A patch where exposed charges run alongside greasy side chains asks two things of a binder: cover the hydrophobic surface, and leave the neighboring polar groups with partners or access to water. The target here, a bacterial cupin domain-containing protein, has such a site, with aspartates, a lysine and an arginine set among valines, an isoleucine and a proline.

Target sequence: MQGILFTRAKAEQKRVEQEWGSLTWLASKELTKSDDITVGLVVIKKGQSNPRHIHGNCSEVIHLQKGRLKHFVDKDFVFMEPGDTLVVPTGVDHYALNIGDEDAVMIVAYPSGQRHFQAVP

The binder starts as this nanobody: QVQLQESGGGLVQAGGSLRLSCTVSGRISSNSTMGWFRQAAGKGREFVAAMSWDGSSKYHTDSVKGRFTISKDSAKNTMYLQMNSLKPEDTAVYYCAHRYFPRGSGVVEIRFNWGQGTQVTVSS

Modelled complex:
């Protein structure tokens, strides 16, 4: 395996804008030849939520850098402050509501180079 | 605590059907979720389907939608996975799972109880 630098400038050029925020991928099989890991930066705008979803092939680690979230997981929820880390197991539905007064910024990591994403009702 | 036992696996030709059963011993709260996962040789365990025990939600992974159906019989304390139109790529060990939140100070954590698994092999 060889190393690769994937720059902030390159990542930002590929930012995926959403009505509720944005996703910026930082590492993956496609972007960095990282077969075993995906890393992203997720922004959720004030008052918005991302869609309820699952990842059927991997778990997810969510580290909140900025903002405040109510993070729904299965039939329950937790509140997240900056510095908190949430782990969501494979196949567990989840989504986050930004309950703060600024954009929420989180780093997400998956132990798969090609995480599966599926919205659920 | 909840204990889970799968049954109903076996060898089947492509296009065939099987019904897996998961018999549950112990109490299942109405707000917990039961599900099916599978693990093919050399791969990680992947999600197949889940349903809340109160029946308020259920969902299936995209690759099995329209072919597999999760259901339950509350009187028998049993969950099922009806698998139709089976394909060779469905070959795996299938696990029944119970998702729950243990009580603890300051942290909400999802835990799983797992069955021992039942082999499903789909031949071409």
């Amino acid at each position: 395996m060889q190393g690769i630098l994937f720059t902030r400038a390159k990542a930002e050029q590929k930012r995926v804008e959403q009505e509720w925020g944005s996703l910026t991928w930082l590492a993956s099989k496609e972007l960095t030849k990282s077969d075993d890991i995906t890393v992203g930066l997720v922004v959720i705008k004030k008052g918005q939520s991302n869609p309820r979803h699952i990842h059927g092939n991997c778990s997810e680690v969510i580290h909140l850098q900025k903002g405040r979230l109510k993070h729904f997981v299965d039939k329950d929820f937790v509140f997240m402050e900056p510095g908190d880390t949430l782990v969501v197991p494979t196949g567990v539905d989840h989504y986050a509501l930004n309950i703060g007064d600024e954009d929420a910024v989180m780093i997400v990591a998956y132990p798969s180079g090609q995480r599966h994403f599926q919205a659920v009702p | 605590q909840v204990q889970l036992q799968e049954s109903g696996g076996g060898l089947v030709q492509a296009g065939g059907s099987l019904r897996l059963s998961c018999t549950v011993s112990g109490r299942i709260s109405s707000n917990s979720t039961m599900g099916w996962f599978r693990q093919a040789a050399g791969k990680g365990r992947e999600f197949v389907a889940a349903m809340s025990w109160d029946g308020s939600s259920k969902y299936h992974t995209d690759s099995v939608k329209g072919r597999f159906t999760i259901s339950k019989d509350s009187a028998k304390n049993t969950m099922y996975l009806q698998m139709n139109s089976l394909k060779p790529e469905d070959t795996a060990v299938y696990y029944c799972a119970h998702r729950y939140f243990p009580r603890g100070s300051g942290v909400v954590e999802i835990r799983f109880n797992w069955g021992q698994g039942t082999q499903v092999t789909v031949s071409s």

Numbering is sequential along each chain and follows no antibody scheme. All structures and shifts in binding are computed predictions, untested by experiment. Each variant is built on the running best, initially the starting design.

## Variant 1: N31D/T33W/F101Y

With N31D/T33W/F101Y, computed binding goes down sharply. In the starting nanobody, N31 grazes target K75, T33 hydrogen-bonds to target D74, and F101 rests against target D74 and D76. The variant has no reliable modelled placement. Tryptophan may be too bulky at position 33, but the three changes cannot be separated.

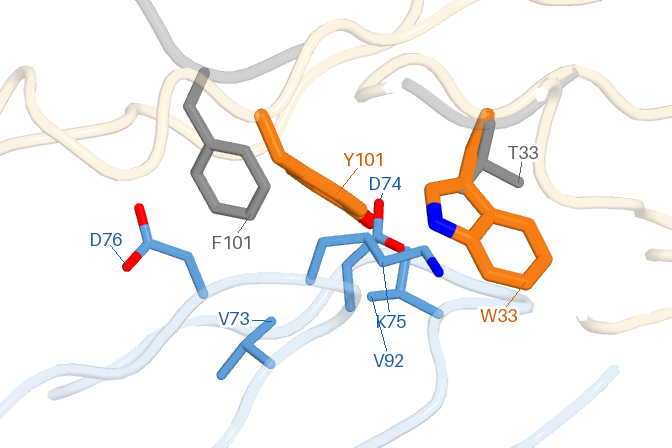
F101Y and T33W laid onto the earlier pose near target V73, D74, K75 and D76, with old side chains gray, new ones orange and target residues blue. Only one of the repeated predictions is pictured each time, with dashes for its possible hydrogen bonds; some don't hold up in repeat predictions, and the text doesn't count them.

## Variant 2: T33S

T33S alone is strongly disfavored by the calculation. Serine keeps the hydroxyl that threonine offers target D74 and gives up only a methyl group, yet no convincing complex emerges. The contacts do not explain so large an effect.

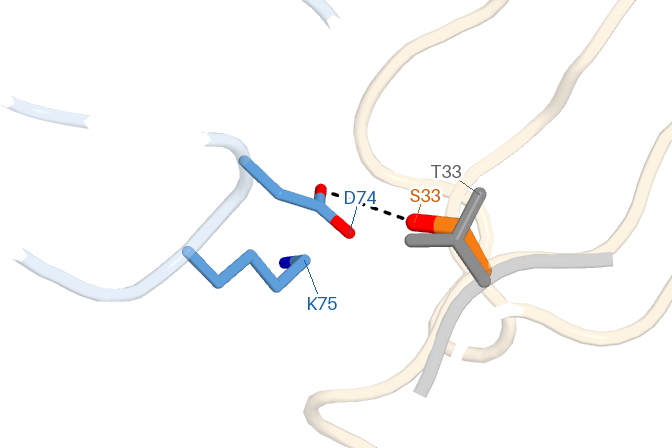
T33S beside target D74 and K75.

## Variant 3: N31G/S56Q/Y59W

N31G/S56Q/Y59W sends computed binding far down, leaving the pose uncertain. Beforehand, binder N31 brushes target K75 and binder S56 hydrogen-bonds to it. Binder Y59 lies against target I54, D93 and V120, with hydrogen bonds to D93 and the G91 backbone. Tryptophan probably cannot reproduce that fit, although the other changes may contribute.

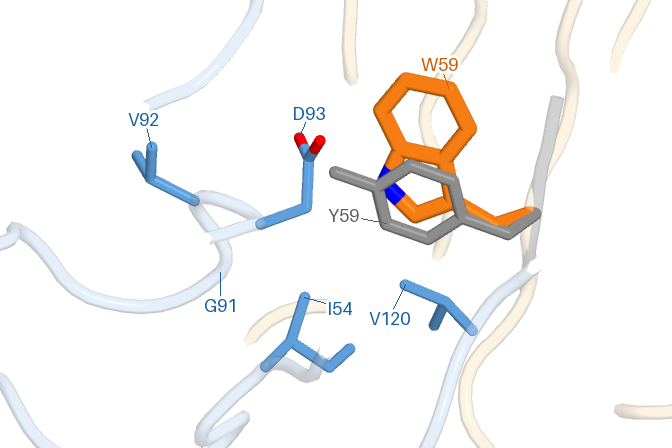
Y59W laid onto the earlier pose among target I54, G91, D93 and V120.

## Variant 4: T33S/R99W

T33S/R99W is strongly favored by the calculation and becomes the running best. Binder S33 keeps the hydrogen bond to target D74. In CDR3, replacing R99 removes salt bridges to target D74 and D93 and a hydrogen bond to the G91 backbone. W99 instead hydrogen-bonds to target D74 and still covers V92. Binder F101 shifts from target D74 to V78, and binder Y59 loses its hydrogen bond to target D93.

Only R99W separates this from variant 2, so it earns the credit when S33 is present. The indole plausibly suits a spot where valine meets aspartate, offering both a broad nonpolar face and an NH donor. Salt bridges can be worth less than they look, because charged groups must shed water to form them.

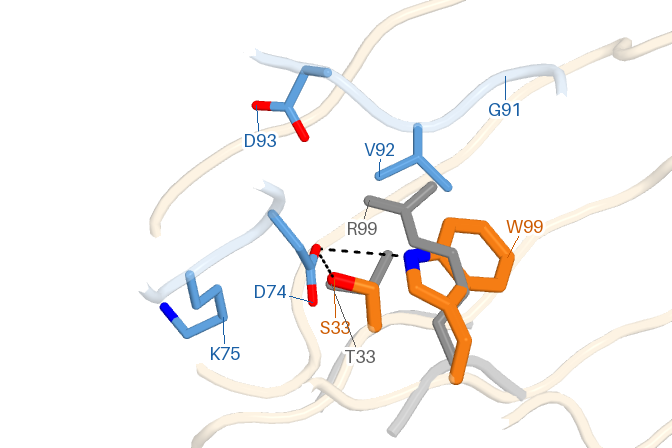
R99W and T33S with target D74, G91, V92 and D93.

## Variant 5: S33P/D54Y/R103L

Computed binding falls steeply with S33P/D54Y/R103L. In the running best, S33 hydrogen-bonds to target D74, D54 forms a salt bridge with target K75, and R103 just reaches target D76. The replacements remove the serine hydroxyl and both charges, which may be why no dependable pose is found against this charged stretch.

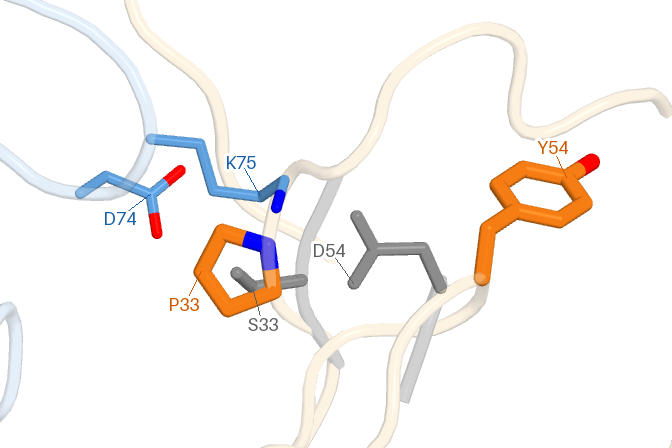
S33P and D54Y laid onto the earlier pose beside target D74 and K75.

## Variant 6: S33N/D54E/F101K

The calculation heavily disfavors S33N/D54E/F101K and cannot settle on a binding mode. The first two changes lengthen the binder's partners for target D74 and K75. The third removes a ring that lies on target D76 and V78. Lysine could complement the aspartate, but would probably cover the valine poorly; no single change can be blamed.

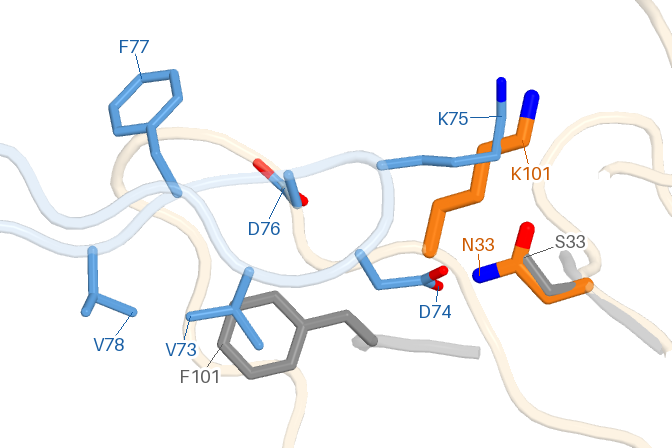
F101K and S33N laid onto the earlier pose along target V73 through V78.

## Variant 7: V108P

V108P brings a large drop in computed binding, with no trustworthy pose. Binder V108 touches target V78 in the starting design but has no consistent contact in the running best. Proline restricts the backbone and removes its NH, so a distorted CDR3 is a possible cause.

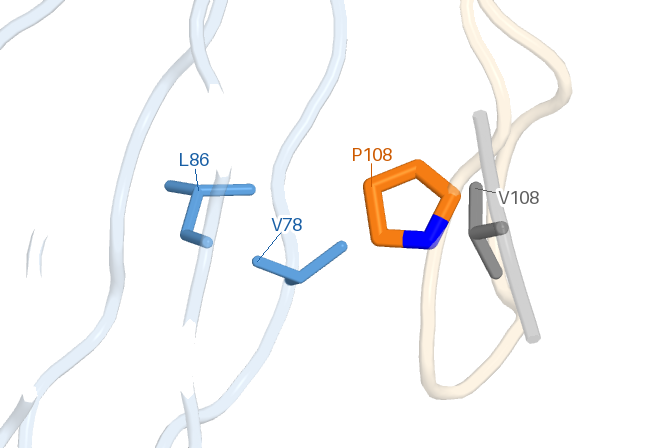
V108P near target V78 and L86.

## Variant 8: P102V

With P102V, computed binding goes up, and the change is carried forward. Neither residue makes lasting contact with the target, but neighboring binder R103 gains a hydrogen bond to the backbone of target F77. Releasing proline's constraint may let the loop settle more comfortably.

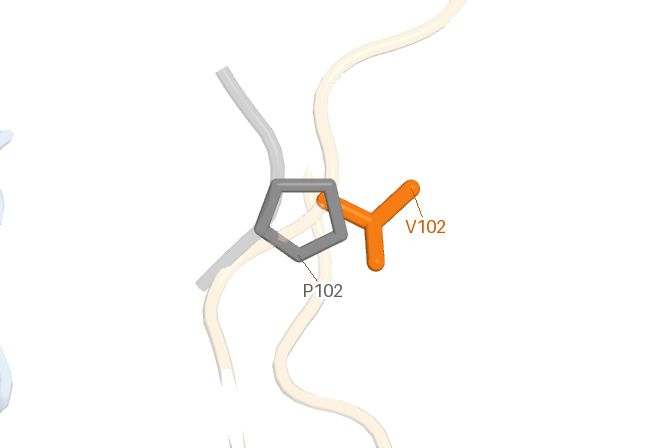
P102V, with no target residue close enough to draw.

## Variant 9: S56T/F101M

S56T/F101M leaves computed binding about level, so the running best stands. Binder T56 turns a glancing contact with target K75 into a hydrogen bond. Binder M101 retains phenylalanine's contacts with target V73 and D76 but loses V78. The gain and loss may cancel, or both may be minor.

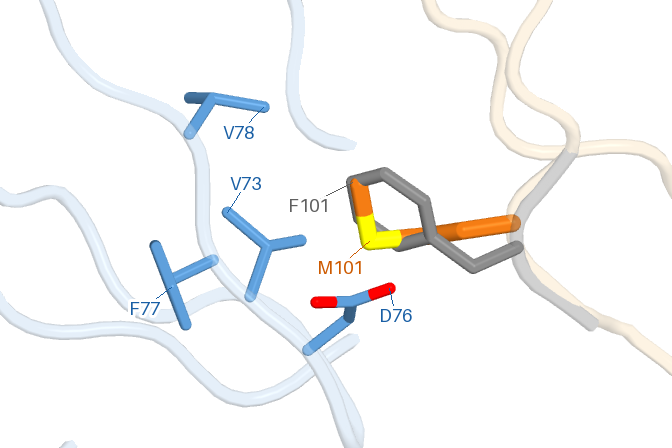
F101M beside target V73, D76 and V78.

## Variant 10: N31Q/S57D/F101W

The calculation favors N31Q/S57D/F101W, making it the running best. Binder Q31 only skims target K75, as N31 does. Where binder S57 has no regular partner, D57 forms a salt bridge with target R52, though it also approaches the like charge of target D93. Binder W101 keeps the packing against target V73, D76 and V78 and adds a hydrogen bond to the V73 backbone.

Together, these gains appear to outweigh losing binder D54's salt bridge to target K75 and binder V108's intermittent contact with target V78.

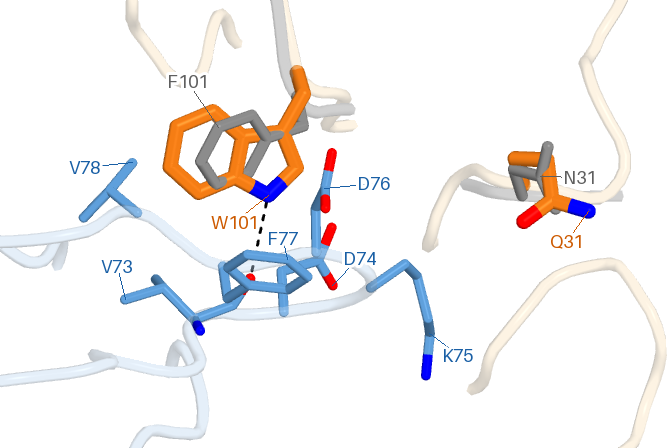
F101W and N31Q along target V73 through V78.

## Variant 11: D57Q/R103G

D57Q/R103G lowers computed binding greatly, and the complex becomes ill-defined. The changes remove the charges that pair binder D57 with target R52 and binder R103 with target D76. R103 also bonds to the target F77 backbone in the running best. Lost charge pairing and a floppier loop are both plausible causes.

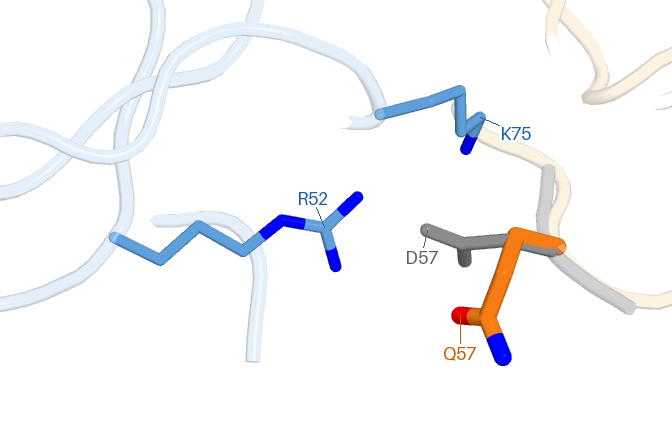
D57Q laid onto the earlier pose near target R52 and K75.

## Variant 12: Y59S

Y59S is disfavored by the calculation by a wide margin. The tyrosine covers target I54, D93 and V120 and hydrogen-bonds to the backbone at G91 and D93, whereas serine scarcely reaches V120. Binder D57 gains a salt bridge to target K75 and escapes target D93, but that does not compensate. The ring seems necessary both for packing and for carrying the hydroxyl to its partners.

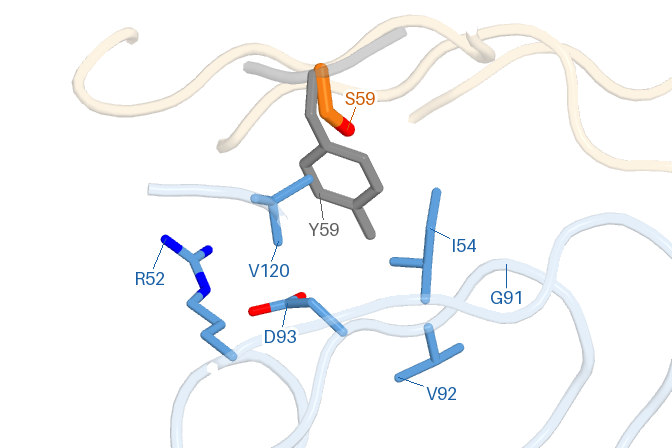
Y59S among target I54, G91, D93 and V120.

## Variant 13: Y59T/I110D

Computed binding plunges with Y59T/I110D, and no credible pose remains. Threonine, like serine, is probably too short to replace tyrosine against target I54, D93 and V120. Binder I110 rests on target V73, where aspartate would bring a charge to a nonpolar surface. Either change could be costly.

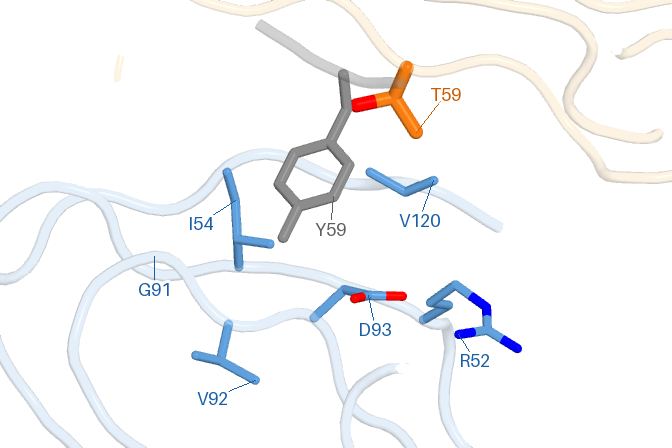
Y59T with target I54, G91, D93 and V120.

## Variant 14: Q31S/D57S/W101F

For Q31S/D57S/W101F, computed binding goes down. Binder position 31 still only brushes target K75, while S57 loses the salt bridge to target R52. Binder F101 keeps its packing against target V73 and D76 but loses V78 and the backbone hydrogen bond. Binder D54 and V108 regain target K75 and V78, respectively. This largely reverses variant 10 and suggests that D57 and W101 are useful together, without separating their effects.

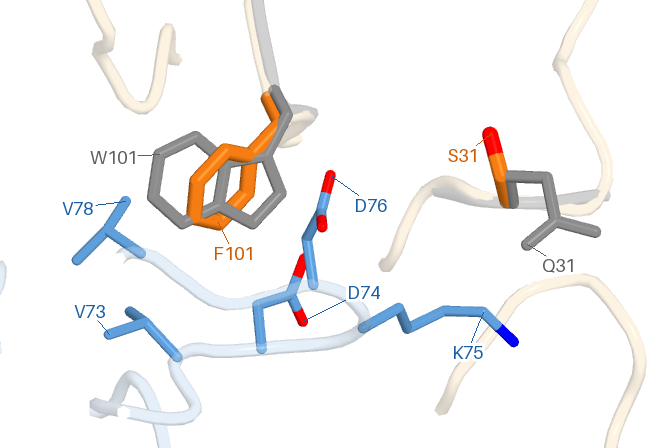
W101F and Q31S near target V73, K75, D76 and V78.

## Variant 15: S33Y/D57E/F112L

S33Y/D57E/F112L is sharply disfavored by the calculation, with no well-defined pose. In the running best, S33 bonds to target D74, D57 pairs with target R52, and F112 covers target P89 and V92. Tyrosine may crowd the first site, glutamate may overshoot the second, and leucine may underfill the third.

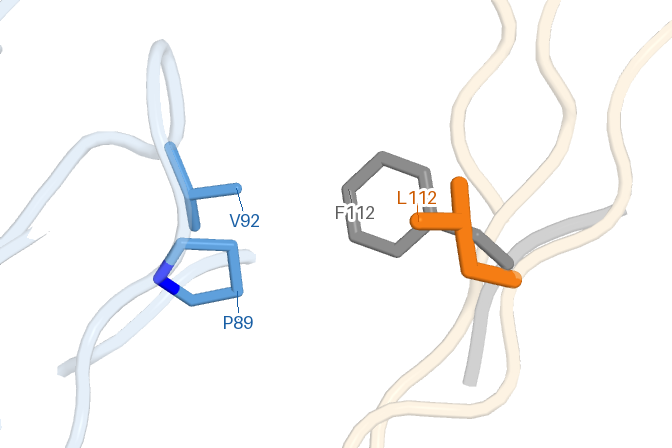
F112L laid onto the earlier pose beside target P89 and V92.

## What this target wants

The overall best is variant 10, carrying N31Q/T33S/S57D/R99W/F101W/P102V. Its predicted binding is far better than the starting design's, and its interface is modelled with confidence.

Final sequence: QVQLQESGGGLVQAGGSLRLSCTVSGRISSQSSMGWFRQAAGKGREFVAAMSWDGSDKYHTDSVKGRFTISKDSAKNTMYLQMNSLKPEDTAVYYCAHWYWVRGSGVVEIRFNWGQGTQVTVSS

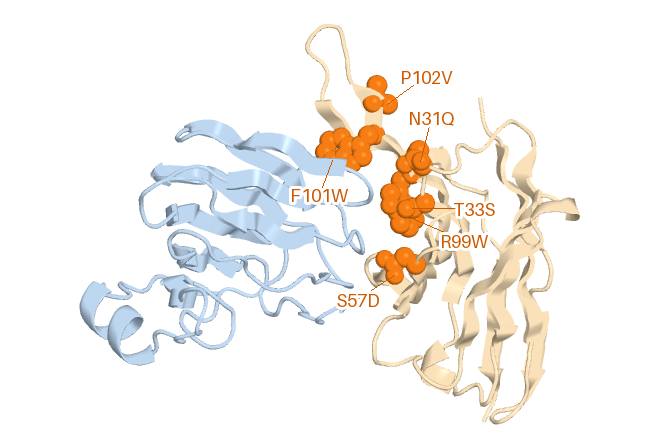
The whole final complex, with the target pale blue, the binder pale orange and side chains that differ from the start as orange spheres.

The predictions favor aromatic side chains that pack and hydrogen-bond at once: binder Y59 at target I54, G91, D93 and V120; binder W99 at target D74 and V92; and binder W101 at target V73, D76 and V78. Binder I110 and F112 add nonpolar cover over target V73, P89 and V92. The framework, never varied here, also takes part, with F37 on target T90, F47 on target I54, G56 and G91, and H60 and D62 bonding to target Q118.

Around these, the favored design pairs binder D57 with target R52 and binder R103 with target D76, and offers target D74 a small hydroxyl residue at position 33, where serine fares well only alongside W99. The calculations argue against shrinking binder Y59 and against proline at binder positions 102 or 108. Less directly, since the changes come in groups, they also discourage bulk at binder position 33, charge at 101 or 110, and removing the charges at 57 and 103.